# Side-chain replacements in a nanobody directed at a DUF4384 protein

The target is a DUF4384 domain-containing protein from the cyanobacterium Planktothrix agardhii, and the sequence used here may represent just one domain. Its modelled binding site spans strands and adjoining loops, where acidic side chains lie among nonpolar and aromatic ones.

Target sequence: MILITVTQNIFTRFNFKTLNSMTHPQLWNELKTKTTAKNKMGVVLAGNVGHLGMRHKTPNLYLDTVPINSDIWLKINLEQPGHLILLEREPSGVMCCICPSEYAPQFQVKPGETTLPQYPPSPYPVFTATEEGQEQMLAVITPDKPSLHWLEKSQQEALELDHQHLYELLTYVEGRSDSQVFYTEYQVVDVLKTV

Starting nanobody (VHH): EVQLVESGGGVVQPGGSLRLSCAASGFNFSYSFMSWVRQAPGKGPEWVSSILPTDGVTLYADSVKGRFTISRDNSKNTLYLQMNSLRPEDTALYYCAKEVIRPPSRPTYSSQGTLVTVSS

Structure prediction before any mutation:
């Protein structure tokens, strides 16, 4: 009894100190290490449906690069229902919560392919790739509704994430065994800048 | 730089037709979500129609469904609006737009506009 309590307290305090001392980018990279599956998420050109009336007219090939100002969809594939938290890291290093937000107001999602933005009910049918460089996206999916207070703020307007938001999310993910974490990246290129 | 140049406006009687064109440059047109917007005298902008990248899905305001057709020719970097069965309430300055849809800001690139007048 006493030995188990002391051991658990040491692990808890060590983990807390390590995460709390990490920078904003280090917390992002630590969450990325929690990736549980490959090829579950990626971007496509918006409207890429091929033949009229067919569900997946072409193979669902995710883009590794997109020209700047291209309009895209994010595709996420779930085998089971869950609650989706989607994060984006821009080439500048700015990080935002995209689901829940005005782009994806329904973070309780069904199995199968989910497309973001959720249009409808989102008023936005696409995302635009605007910054040259690497875009990164992380999806955290849990069976139960996440107990993160900042999700309610992000519901109204996509929340720019700070150290505390990432710390709380990573702590939440590390406190569970039932989270799924997906990762994707793509390059935004300015093909019109070449001389 | 993004440039959008529209043409095809004019005066037409009720029930008539016009076709608007919008020539685009300075971005990858075929990968862009494009819109037509109109502004009647003394009113705010009203979204008319949009088309997804490539030969994608078309979207229409309820007020123009069945009368207007948006299309694009990606080989010519040109957006079109075919307007049929025109009504006096369609009188407006019409312009094409490319919206930039990303958090936190959403700038819009738009053409200057071409006046469409529907009158008897």
């Amino acid at each position: 009894m006493i030995l188990i309590t002391v051991t658990q307290n040491i692990f808890t305090r060590f983990n807390f100190k390590t995460l709390n001392s990490m920078t904003h980018p280090q917390l992002w990279n630590e969450l990325k290490t929690k990736t549980t599956a490959k090829n579950k998420m990626g971007v496509v050109l918006a409207g890429n449906v091929g033949h009229l009336g067919m569900r997946h007219k072409t193979p669902n090939l995710y883009l590794d690069t997109v020209p700047i100002n291209s309009d895209i969809w994010l595709k996420i594939n779930l085998e089971q229902p869950g609650h989706l938290i989607l994060l984006e890291r821009e080439p500048s290093g700015v990080m935002c919560c995209i689901c829940p937000s005005e782009y994806a107001p329904q973070f309780q999602v069904k199995p199968g392919e989910t497309t973001l933005p959720q249009y409808p009910p989102s008023p936005y049918p696409v995302f635009t790739a605007t910054e040259e460089g690497q875009e990164q996206m992380l999806a955290v999916i849990t069976p139960d509704k996440p107990s993160l207070h900042w999700l309610e703020k992000s519901q109204q307007e996509a929340l720019e994430l700070d150290h505390q938001h990432l710390y709380e999310l990573l702590t939440y993910v590390e406190g569970r065994s039932d989270s799924q974490v997906f990762y994707t990246e793509y390059q935004v290129v300015d093909v019109l800048k070449t001389v | 730089e993004v440039q959008l140049v529209e043409s095809g406006g004019g005066v037409v009687q009720p029930g008539g037709s016009l076709r608007l064109s919008c020539a685009a440059s300075g971005f990858n047109f075929s990968y862009s979500f494009m819109s037509w917007v109109r502004q009647a005298p003394g009113k705010g902008p009203e979204w008319v129609s949009s088309i997804l990248p490539t030969d994608g899905v078309t979207l229409y305001a309820d007020s123009v469904k069945g009368r207007f057709t948006i299309s694009r020719d990606n080989s010519k970097n040109t957006l079109y609006l075919q307007m049929n069965s025109l009504r006096p309430e369609d009188t407006a300055l019409y312009y094409c737009a490319k919206e930039v849809i990303r958090p936190p800001s959403r700038p819009t690139y738009s053409s200057q506009g071409t006046l469409v007048t529907v009158s008897s």

The structures are computed, and calculation rather than experiment also decides whether a replacement strengthens binding, weakens it or leaves it alone. Residues are numbered sequentially along each chain, without an antibody numbering scheme. Each variant is compared with the parent sequence, meaning the best design up to that point.

## F33R

Binder Phe33, at the end of the first binding loop, rests against target Asp71, Pro125 and Val126 and hydrogen-bonds to Asp71 through its backbone. With arginine in its place, the variant ranks lower and has no reliable bound arrangement. Arginine could in principle pair with Asp71, but its charge probably suits the proline and valine poorly.

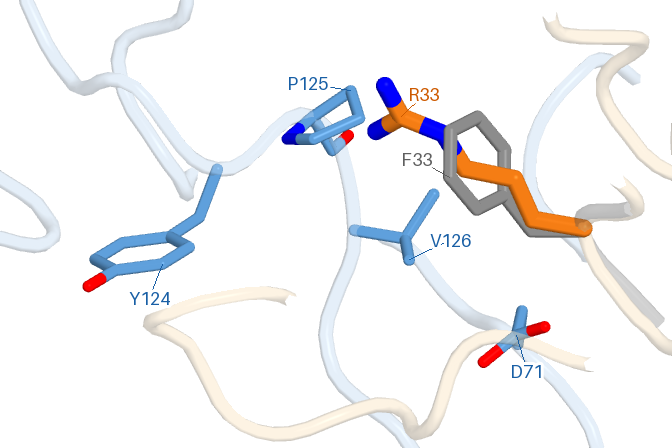
F33R laid onto the parent's pose near target Asp71, Tyr124, Pro125 and Val126, with the old side chain gray, the new one orange and target residues blue. The close-ups each come from a single predicted structure, whose polar contacts are dashed; the discussion ignores those that don't recur across predictions.

## R102N

In the binder's third loop, Arg102 forms salt bridges with target Glu90 and Glu131 and a hydrogen bond with Thr130. The asparagine variant is expected to be a weaker binder. Its placement is uncertain, but a short, neutral amide cannot supply those salt bridges, which is the likely cost.

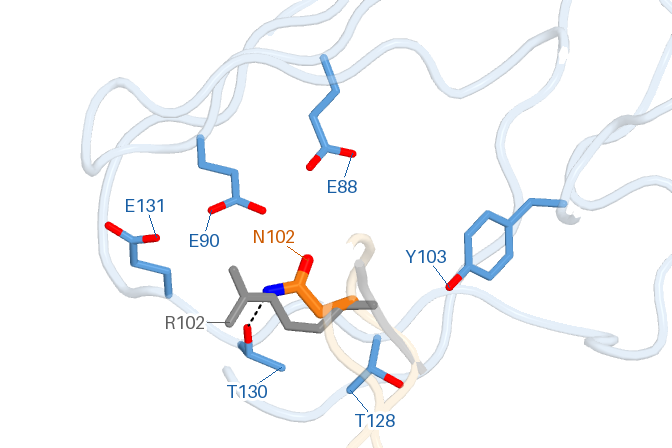
R102N among target Glu88, Glu90, Thr130 and Glu131.

## K98R

Binder Lys98 pairs with target Asp71 and lies along Asn69, donating a hydrogen bond to that residue's backbone. Replacement by arginine is predicted to be harmful, and no dependable complex emerges. Since the charge is preserved, the result suggests that lysine's compact ammonium group fits where a broad guanidinium does not.

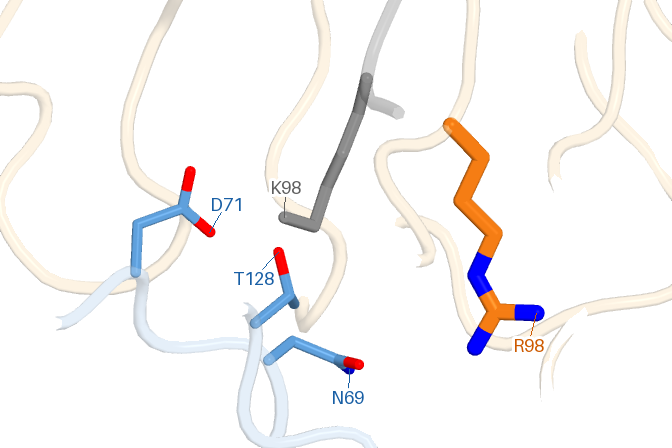
K98R beside target Asn69, Asp71 and Thr128.

## F33M

Methionine replaces the binder phenylalanine that contacts target Asp71, Pro125 and Val126. This variant ranks far higher and becomes the parent sequence.

Met33 keeps the same partners and the same backbone hydrogen bond. The gains appear in the binder's second loop, where Leu52 now touches target Ala46 and Thr54 hydrogen-bonds to its backbone. A flexible nonpolar chain may let the binder settle more closely than a rigid ring allows.

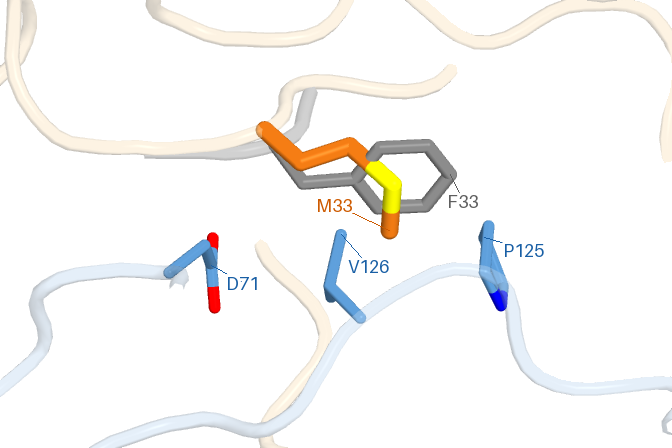
F33M against target Asp71, Pro125 and Val126.

## M33E and T54Y

Binder Met33, next to target Asp71, Pro125 and Val126, becomes glutamate. Binder Thr54, which touches target Leu45, Gly47 and Asn48 and hydrogen-bonds to the Ala46 backbone, becomes tyrosine. The pair is markedly inferior by the score, and its position on the target is unresolved. Repulsion between glutamate and Asp71 is plausible, as is crowding by the tyrosine, but their effects cannot be separated.

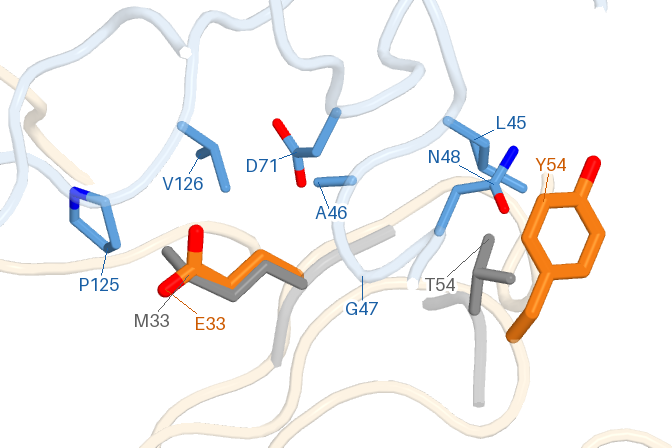
M33E and T54Y laid onto the parent's pose, with target Leu45 through Asn48, Asp71, Pro125 and Val126.

## Y31L and R102L

Leucine replaces both Tyr31 and Arg102 of the binder. The tyrosine covers target Leu45, Pro67 and Ser70 and shares a backbone hydrogen bond with Asp71. In this parent, the arginine pairs with target Glu88, Glu90 and Glu135 and hydrogen-bonds to Thr130.

Much weaker binding is expected, and the model offers no trustworthy contacts. Losing the positive charge would be consistent with R102N, although losing the aromatic surface may also contribute.

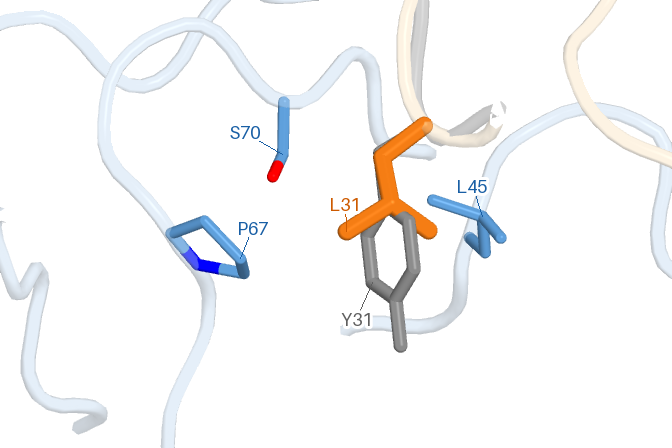
Y31L superimposed on the parent's pose near target Leu45, Pro67 and Ser70.

## M33V

Valine takes the place of binder Met33 against target Asp71, Pro125 and Val126. The variant ranks far lower and cannot be placed with confidence. Nonpolar character alone therefore seems insufficient. Valine is short and branches near the backbone, so it probably lacks the reach of either methionine or phenylalanine.

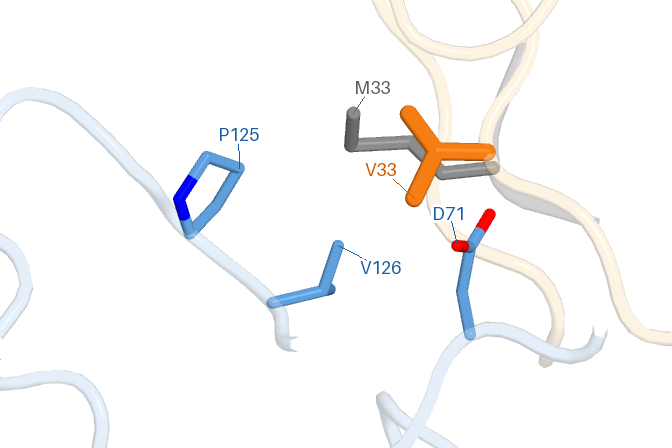
M33V with target Asp71, Pro125 and Val126.

## P53S

Binder Pro53 sits against target Leu45 and Ala46. Serine here is predicted to be very harmful, leaving the bound geometry uncertain. Proline provides a nonpolar ring and restricts the backbone, so its loss may both weaken the contact and loosen the second loop.

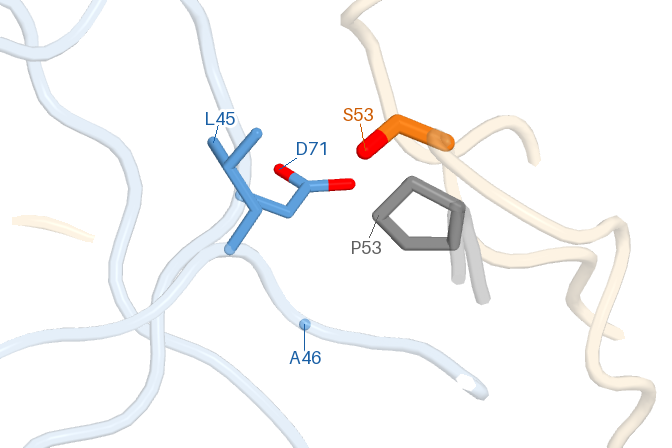
P53S near target Leu45, Ala46 and Asp71.

## P103W

Binder Pro103, which touches target Tyr103 and Ala158, is replaced by tryptophan. The result is superior by the score and is carried forward, along with Met33, as the parent sequence.

The tryptophan retains both neighbors and extends to target Val94, Cys96 and Glu160. Its backbone hydrogen-bonds to target Tyr103, and its side chain to the backbone of Ala158. The indole appears to cover surface beyond proline's reach while also satisfying its ring NH.

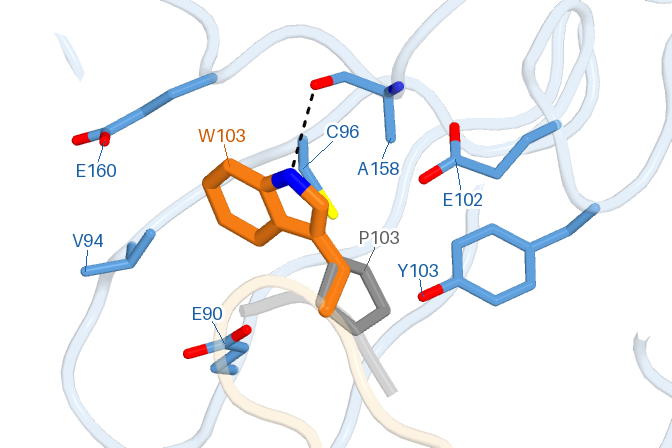
P103W among target Val94, Cys96, Tyr103, Ala158 and Glu160.

## N28I and T54I

Isoleucine replaces binder Asn28, which contacts target Pro67, and binder Thr54, which here touches target Leu45 and Gly47 and hydrogen-bonds to the backbone from Ala46 to Asn48. This variant is expected to be a stronger binder, and both replacements enter the parent sequence.

Ile28 keeps the Pro67 contact and adds target Val191. Ile54 has no persistent partner on the target, and binder Pro53 loses touch with Leu45. Added nonpolar contact at position 28 may outweigh these losses, but neither replacement is tested alone.

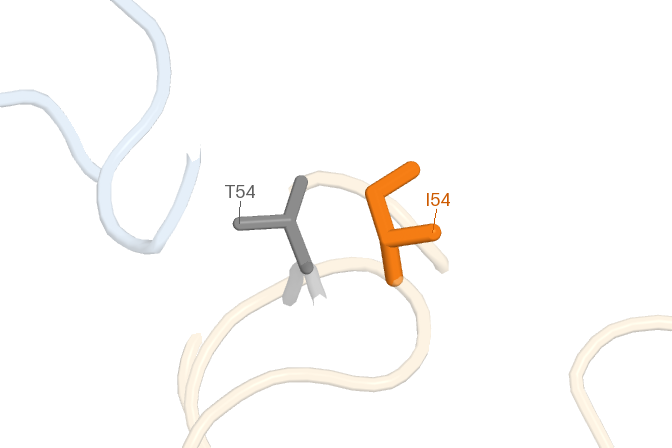
T54I with the old binder laid onto the new pose and no target residue near enough to draw.

## K98L

Leucine replaces binder Lys98, the partner of target Asn69 and Asp71. The variant falls far lower in rank. Leu98 makes no lasting target contact, and binder Arg102 loses its salt bridge to Glu131. Binder Leu52, Pro53 and Arg106 gain contacts with target Gly47, Asp71 and Tyr124, respectively, but these apparently cannot make up for the missing charged interactions.

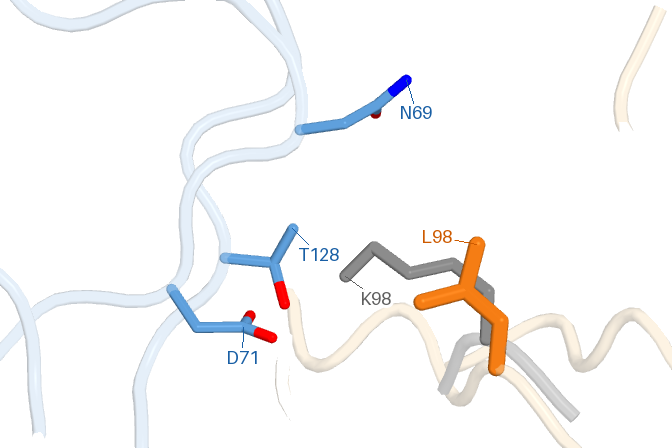
K98L beside target Asn69, Asp71 and Thr128.

## S32R

Binder Ser32 hydrogen-bonds to the backbone of target Asn69. With arginine there, the design is expected to be a much weaker binder.

Arg32 retains the hydrogen bond, lies against Asn69 and forms a salt bridge with target Asp71. However, the binder shifts, and its Lys98 loses both Asn69 and Asp71. The arginine seems to displace the lysine, so the new salt bridge comes at the expense of an existing one.

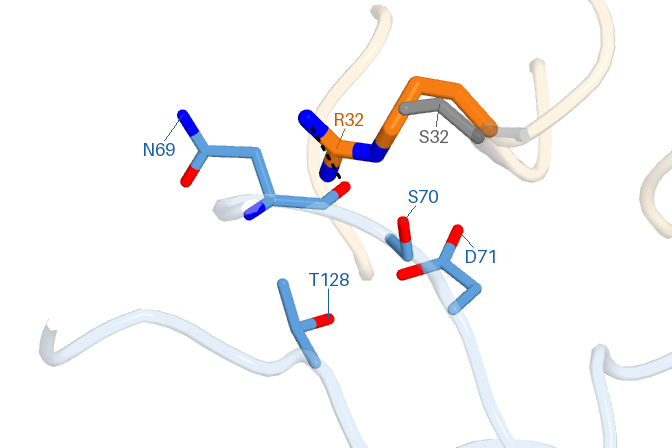
S32R with target Asn69, Ser70, Asp71 and Thr128.

## S32D and L52I

Aspartate replaces binder Ser32 at the target's Asn69 backbone, while isoleucine replaces binder Leu52, which only grazes target Trp73 and Val126. Together they are predicted to be strongly harmful, and no well-defined complex results. Aspartate lacks serine's hydrogen-bond donor and may repel target Asp71, though altered branching at position 52 could matter too.

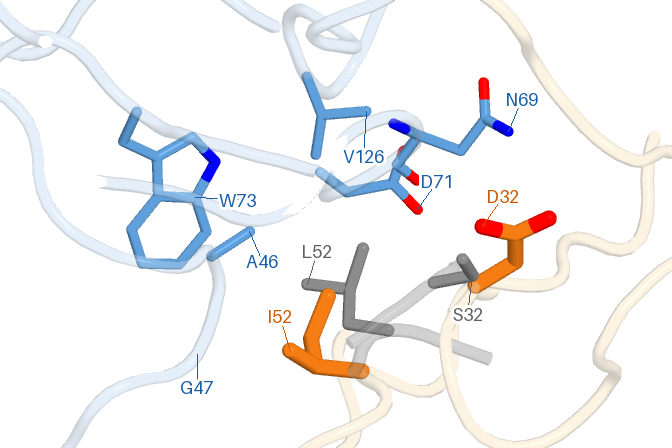
S32D and L52I near target Ala46, Asn69, Asp71, Trp73 and Val126.

## L52D and P104E

Binder Leu52, in light contact with target Trp73 and Val126, becomes aspartate, and binder Pro104, just within reach of target Glu90, becomes glutamate. By the score this variant is far inferior, with no reliable placement to explain why. One new carboxylate would face nonpolar groups and the other an acidic patch, so either could be responsible.

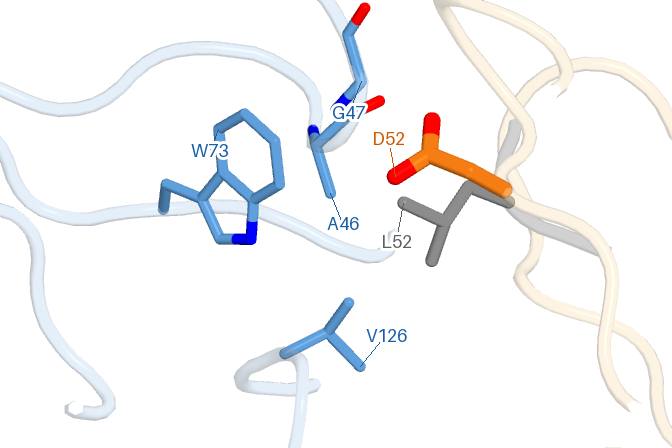
L52D laid onto the parent's pose beside target Ala46, Gly47, Trp73 and Val126.

## K98V

Valine replaces binder Lys98 at its contact with target Asn69 and Asp71. The variant ranks much lower. Val98 fails to engage the target steadily, although binder Pro53 gains contact with Asp71 and binder Arg106 with Tyr124. Taken with the arginine and leucine variants, this suggests that the position needs both lysine's charge and its shape.

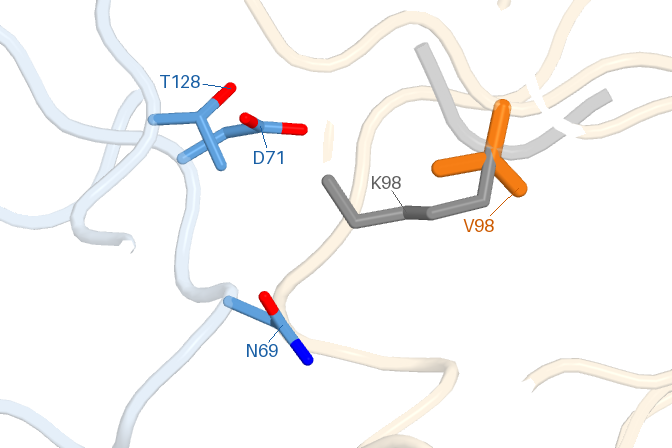
K98V beside target Asn69, Asp71 and Thr128.

## The resulting design: N28I, F33M, T54I and P103W

The best design of the series carries these four replacements. It ranks far higher than the starting nanobody, and its interface is predicted with confidence.

Sequence: EVQLVESGGGVVQPGGSLRLSCAASGFIFSYSMMSWVRQAPGKGPEWVSSILPIDGVTLYADSVKGRFTISRDNSKNTLYLQMNSLRPEDTALYYCAKEVIRWPSRPTYSSQGTLVTVSS

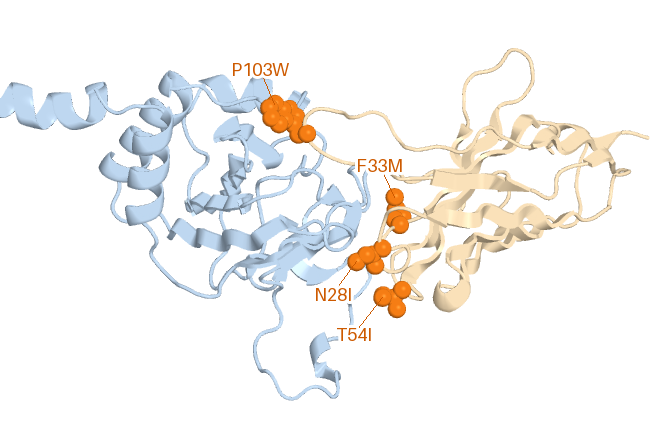
The whole final complex, with the target pale blue, the binder pale orange and side chains that differ from the start as orange spheres.

## What the target wants from a binder

The predictions favor two positively charged anchors on the binder: Lys98 at target Asn69 and Asp71, and Arg102 at target Glu90 and Glu131. Near the lysine, they prefer a small, neutral hydrogen-bond donor, Ser32.

For nonpolar contact, they favor a long, flexible methionine at binder position 33 against target Pro125 and Val126, proline at 53 against Ala46, and tryptophan at 103 across Val94, Cys96, Tyr103 and Ala158. Isoleucines at 28 and 54 are supported only as a pair. Binder Tyr31 and Ile101 add packing and backbone hydrogen bonds to target Asp71 and Thr128, respectively, although no variant isolates either one.

The predictions argue against removing either anchor, placing a competing arginine at position 32, or putting a charged or short branched side chain at 33. Every variant that adds an acidic residue also ranks far lower. Each of those contains a second replacement, so the evidence is indirect, but it favors keeping new negative charge away from this carboxylate-rich site.